The binder, a nanobody, covers a mostly helical surface of a SnoaL-like domain-containing protein. Leucines and a methionine lie there among charged side chains, with a short stretch of strand and several loop residues alongside. All structures and binding effects described here are computed rather than measured, and may be mistaken.

Target sequence: MNTIKEKLDDLNQLVLSGKLMEAFEKYYHNDVQMQENANAPTVGKEANRLRELEFLGNITEFRGASVHGVATDENISFVVWRYDYTHKEWGVRNYLQVSVQHWKDGLIAKEHFFYGN

Starting nanobody: EVQLVESGGGVVQPGGSLRLSCAASGFTISKYLMSWVRQAPGKGPEWVSSILRVGGITLYADSVKGRFTISRDNSKNTLYLQMNSLRPEDTALYYCARDRGLKDLFKRLRRGGHSSQGTLVTVSS

Residues are numbered sequentially along each chain, not by an antibody scheme. Each mutant is made from the best design so far and compared with it.

Q: Is Phe106Met something I'd regret ordering, binding-wise?

A: Probably; predicted binding gets far worse. Binder Phe106 rests against target Glu46 and Leu50, whereas the methionine mutant cannot be placed reliably on the target. A flexible chain may be a poor substitute for a broad, rigid ring on this helix.

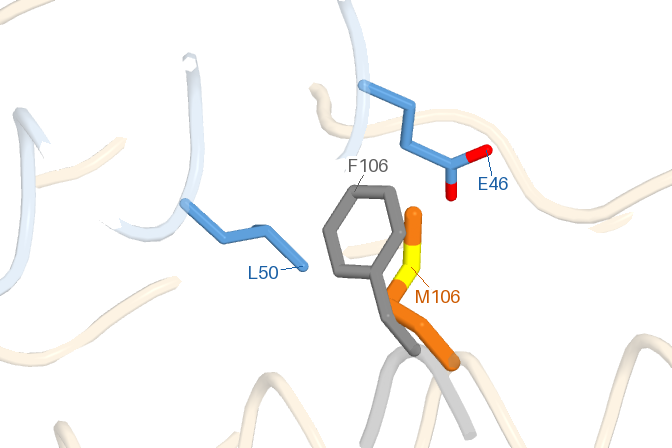
Phe106Met beside target Glu46 and Leu50, with the old side chain gray, the new one orange and target residues blue. Throughout, dashed lines are the polar contacts of just the one model drawn; a bond that most other predictions lack is treated as absent in the text.

Q: Would Lys31Asp with Arg53Leu tighten or loosen the grip on the target?

A: Tighten it, by prediction, and both are carried forward. Binder Arg53 touches target Thr60 but puts a positive charge near target Lys88; leucine removes that charge and brushes target Gly57, Ile59, Thr60 and Lys88. Binder Lys31 has no steady partner, while Asp31 makes a backbone hydrogen bond with target Lys88. Less positive charge near that lysine plausibly helps, even though binder Leu102 loses contact with target Leu53. Neither substitution can be credited alone.

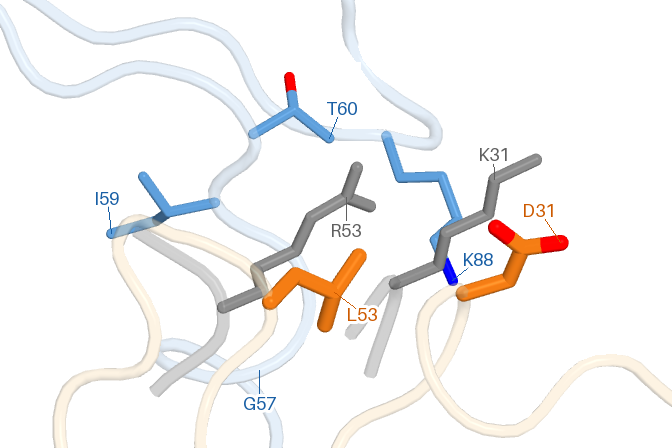
Arg53Leu and Lys31Asp with target Gly57, Ile59, Thr60 and Lys88.

Q: Is the effect of Leu102Trp on affinity enhancing, neutral or detrimental?

A: Strongly detrimental, as modelled. Binder Leu102 lies against target Leu50, and with tryptophan no dependable binding arrangement emerges. The much larger side chain may simply not fit.

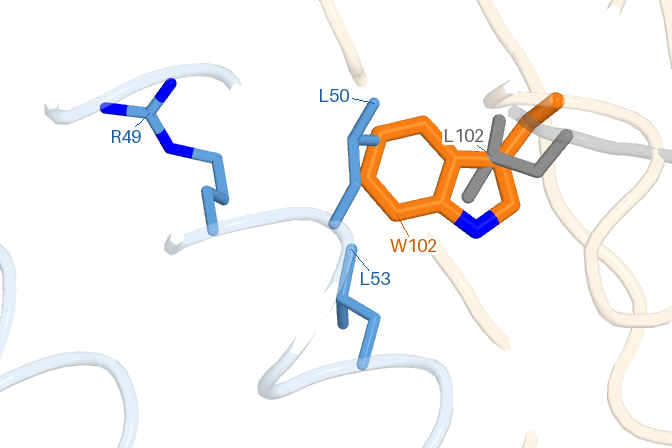
Leu102Trp laid onto the earlier design's pose, with target Arg49, Leu50 and Leu53.

Q: Is Leu59Gln tolerated without loss of affinity?

A: Yes, and predicted affinity even improves, so the substitution is kept. Binder Gln59 preserves leucine's contact with target Met21 and adds hydrogen bonds to the backbone of target Gly18, Leu20 and Met21. Its amide likely satisfies polar groups that leucine cannot. Elsewhere, binder Leu33, Trp47 and Leu102 gain contact with target Leu56, Met21 and Leu53, respectively.

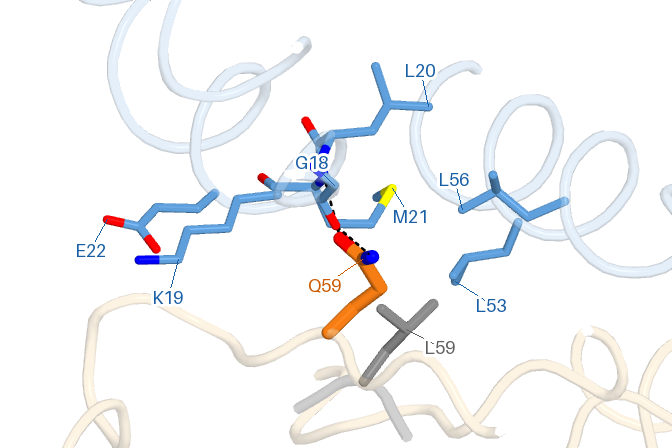
Leu59Gln with target Gly18 through Glu22, Leu53 and Leu56.

Q: Does the Val54Asn mutant retain less affinity than the best design so far?

A: Yes, it is expected to retain less. Binder Val54 sits snugly against target Ile59 and Thr60, while asparagine only grazes those residues and target Glu61. A compact nonpolar side chain seems to suit this spot better than an amide that finds no hydrogen bond with the target.

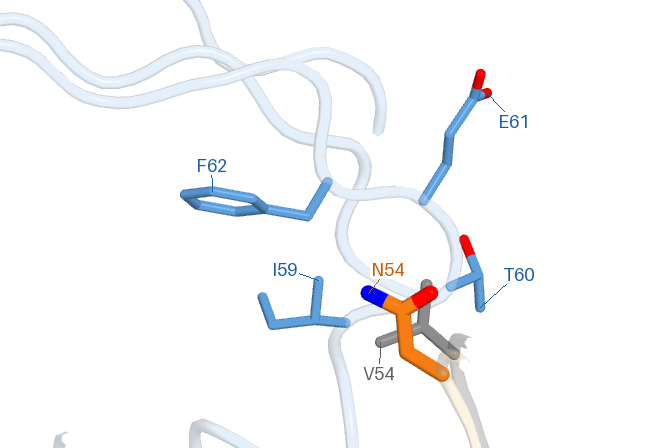
Val54Asn with target Ile59, Thr60, Glu61 and Phe62.

Q: Does Phe106Arg weaken the interaction between binder and target?

A: Yes, the computed interaction is much weaker. Arginine could in principle pair with target Glu46, yet this mutant settles into no convincing complex. As with methionine, losing the ring that covers target Glu46 and Leu50 is the likely cost.

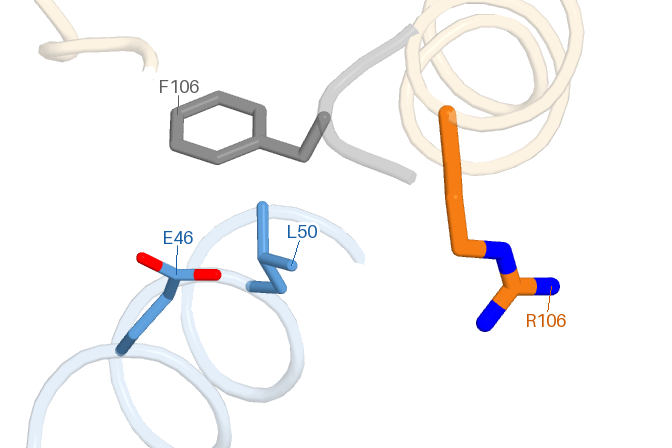
Phe106Arg laid onto the earlier design's pose, with target Glu46 and Leu50.

Q: Would I regret ordering Ile57Ser, as far as binding goes?

A: Probably; modelled binding gets worse. Both isoleucine and serine at binder position 57 make only glancing contact with target Gly18, so the contacts do not explain the drop.

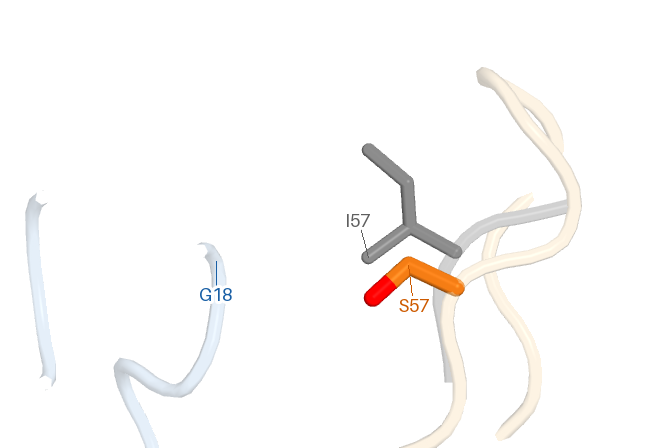
Ile57Ser with target Gly18.

Q: Would Ser50Leu tighten or loosen the hold on the target?

A: It is predicted to loosen it greatly. Binder Ser50 just reaches target Leu53, and leucine merely skims target Met21, Leu53 and Leu56. Binder Ile57 and Gln59 pick up contacts with target Gly18 and Glu22, but binder Trp47, Leu52 and Val54 lose theirs with target Arg49, Leu56 and Thr60, respectively. The extra bulk appears to push its neighbours out of position.

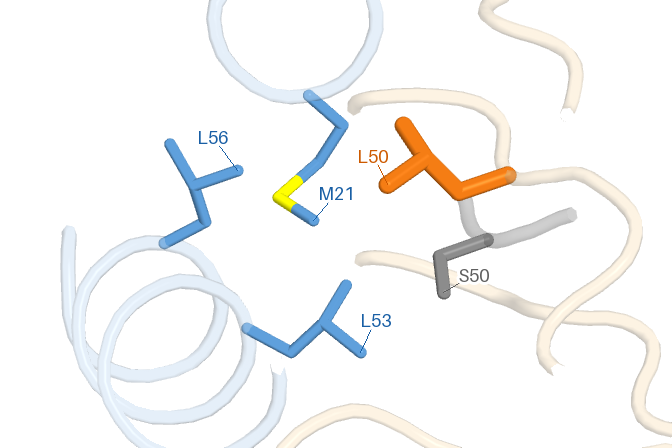
Ser50Leu with target Met21, Leu53 and Leu56.

Q: How would you classify Leu102Asp for affinity: enhancing, neutral or detrimental?

A: Detrimental, by a wide predicted margin. Binder Leu102 now nestles against both Leu50 and Leu53 of the target, and the aspartate mutant has no trustworthy placement. Burying a charge against two leucines is probably too costly.

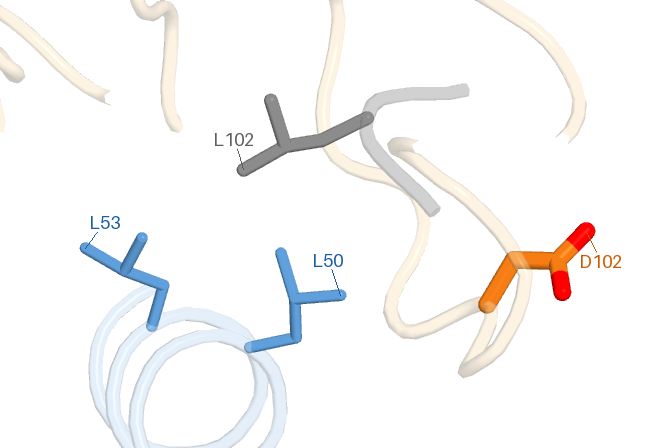
Leu102Asp laid onto the earlier design's pose, with target Leu50 and Leu53.

Q: Are Ile57Gln and Phe106Leu together tolerated without loss of affinity?

A: No, much of the computed affinity is lost. Binder Gln57, like isoleucine, hardly meets target Gly18. Binder Leu106 keeps the contact with target Leu50 but gives up target Glu46, and binder Leu102 parts from target Leu53. This fits a preference for phenylalanine at binder position 106, though the other substitution may share the blame.

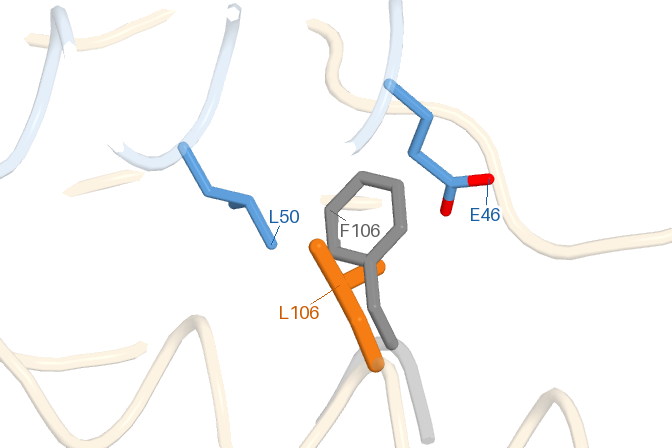
Phe106Leu with target Glu46 and Leu50.

Q: Does the Gly101Glu mutant hold less affinity than the best design so far?

A: No, it is predicted to hold more, and the substitution is carried forward. Neither glycine nor glutamate at binder position 101 makes a lasting contact with the target, and binder Arg100 loses a salt bridge to target Glu89. The contacts leave this gain unexplained.

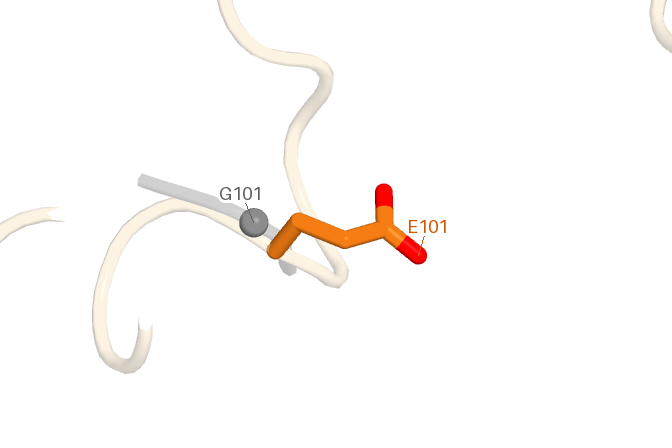
Gly101Glu, with no target residue close enough to be drawn.

Q: Does Leu33Gln combined with Leu102Val weaken the interaction?

A: Yes, severely, according to the prediction. Binder Gln33 keeps leucine's contacts with target Leu56 and Gly57 and adds hydrogen bonds to the backbone of target Leu53 and Gly57. The shorter binder Val102, however, scarcely reaches target Leu50 and Leu53. Binder Asp31 and Gln59 lose their hydrogen bonds to target Lys88 and Gly18, while binder Asp99 gains a salt bridge to that lysine and binder Ile57 meets that glycine. Poorer packing by the valine could outweigh the new bonds, but the two substitutions cannot be separated.

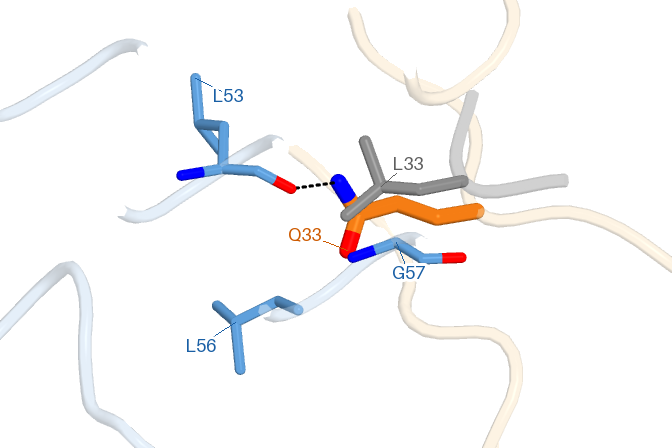
Leu33Gln with target Leu53, Leu56 and Gly57.

Q: Is Arg100Thr a mutant I'd regret ordering?

A: Not really; expected binding is about the same, and the best design so far keeps arginine. Binder Arg100 lies near the like charge of target Lys88, while threonine has no consistent target contact. Removing this particular repulsion seems to bring no net benefit.

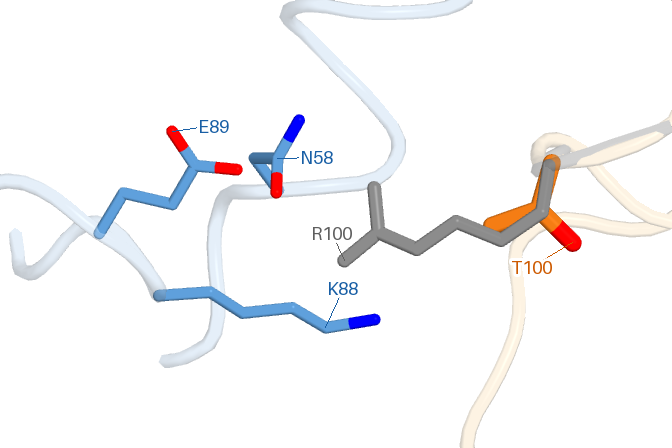
Arg100Thr with target Asn58, Lys88 and Glu89.

Q: Would Gln59Leu with Lys103Arg tighten or loosen the grip?

A: Loosen it, as modelled. Binder Leu59 still touches target Met21 but cannot make glutamine's hydrogen bonds to the target backbone. Binder Arg103 keeps lysine's salt bridge with target Glu54 and loses its contact with target Leu50. Undoing the earlier Leu59Gln gain probably contributes, while arginine's own effect is unknown.

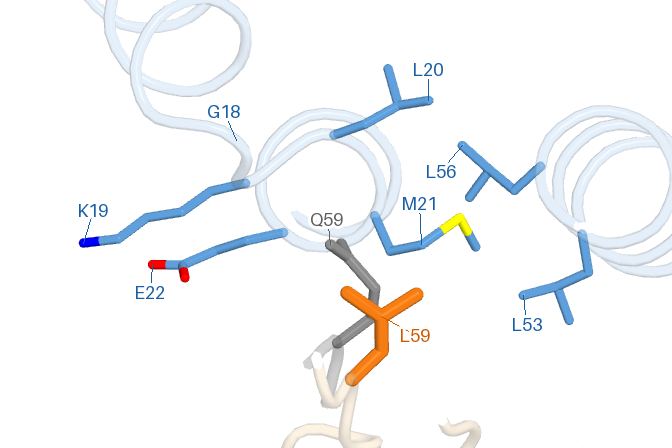
Gln59Leu with target Gly18 through Glu22, Leu53 and Leu56.

Q: Are Leu53Phe and Gln59Gly together enhancing, neutral or detrimental for affinity?

A: Highly detrimental, by prediction. Binder Phe53 keeps leucine's contacts with target Gly57 and Thr60 and adds target Ile59, which binder Val54 no longer holds. Binder Gly59 gives up both the hydrogen bonds and the packing around target Met21, and binder Asp31 loses its bond to target Lys88. Removing the glutamine is a plausible cause, although the larger ring may also disturb its neighbours.

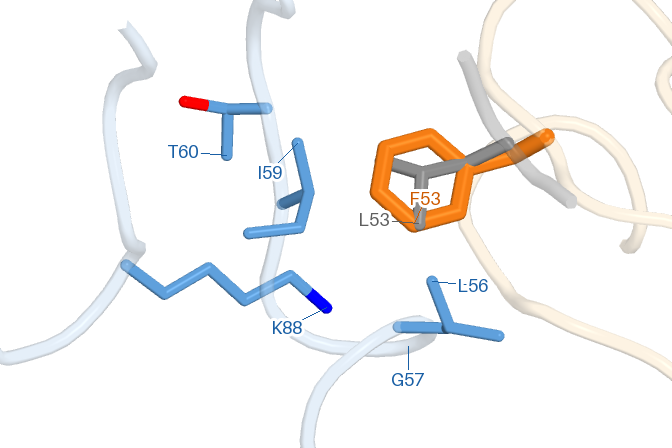
Leu53Phe with target Leu56, Gly57, Ile59, Thr60 and Lys88.

Q: Which design comes out best overall?

A: The one carrying Lys31Asp, Arg53Leu, Leu59Gln and Gly101Glu. It is predicted to bind far better than the starting nanobody, and its interface is modelled with confidence.

Its sequence: EVQLVESGGGVVQPGGSLRLSCAASGFTISDYLMSWVRQAPGKGPEWVSSILLVGGITQYADSVKGRFTISRDNSKNTLYLQMNSLRPEDTALYYCARDRELKDLFKRLRRGGHSSQGTLVTVSS

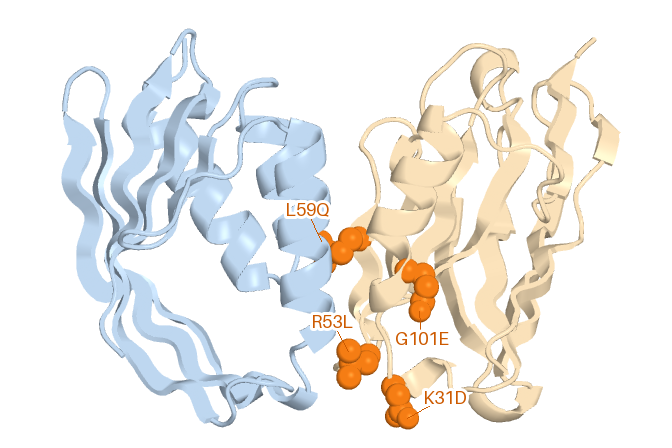
The whole final complex, with the target pale blue, the binder pale orange and the side chains that differ from the start as orange spheres.

Q: What does this target want from a binder?

A: The predictions favor closely fitted nonpolar side chains on the target helix bearing Leu50 and Leu53: phenylalanine at binder position 106 and leucine at 102. Binder Leu33, Trp47 and Leu52 extend that cover, and binder Leu53 and Val54 meet the region around target Thr60. At binder position 59 they favor glutamine, which both touches target Met21 and bonds to the nearby backbone. Binder Lys65, Lys103 and Arg110 form salt bridges with target Glu22, Glu54 and Glu46, respectively, though no mutant isolates their worth. Binder Asp31 and Leu53 are favored as a pair near target Lys88, and binder Glu101 is favored without an evident contact.

The predictions argue against methionine or arginine at binder position 106, tryptophan or aspartate at 102, leucine's bulk at 50, asparagine at 54 and serine at 57. Binder Leu106, Val102 and Gly59 also look risky, although each appears only alongside another substitution. Across these models, a new contact is no sure gain when existing packing is lost with it.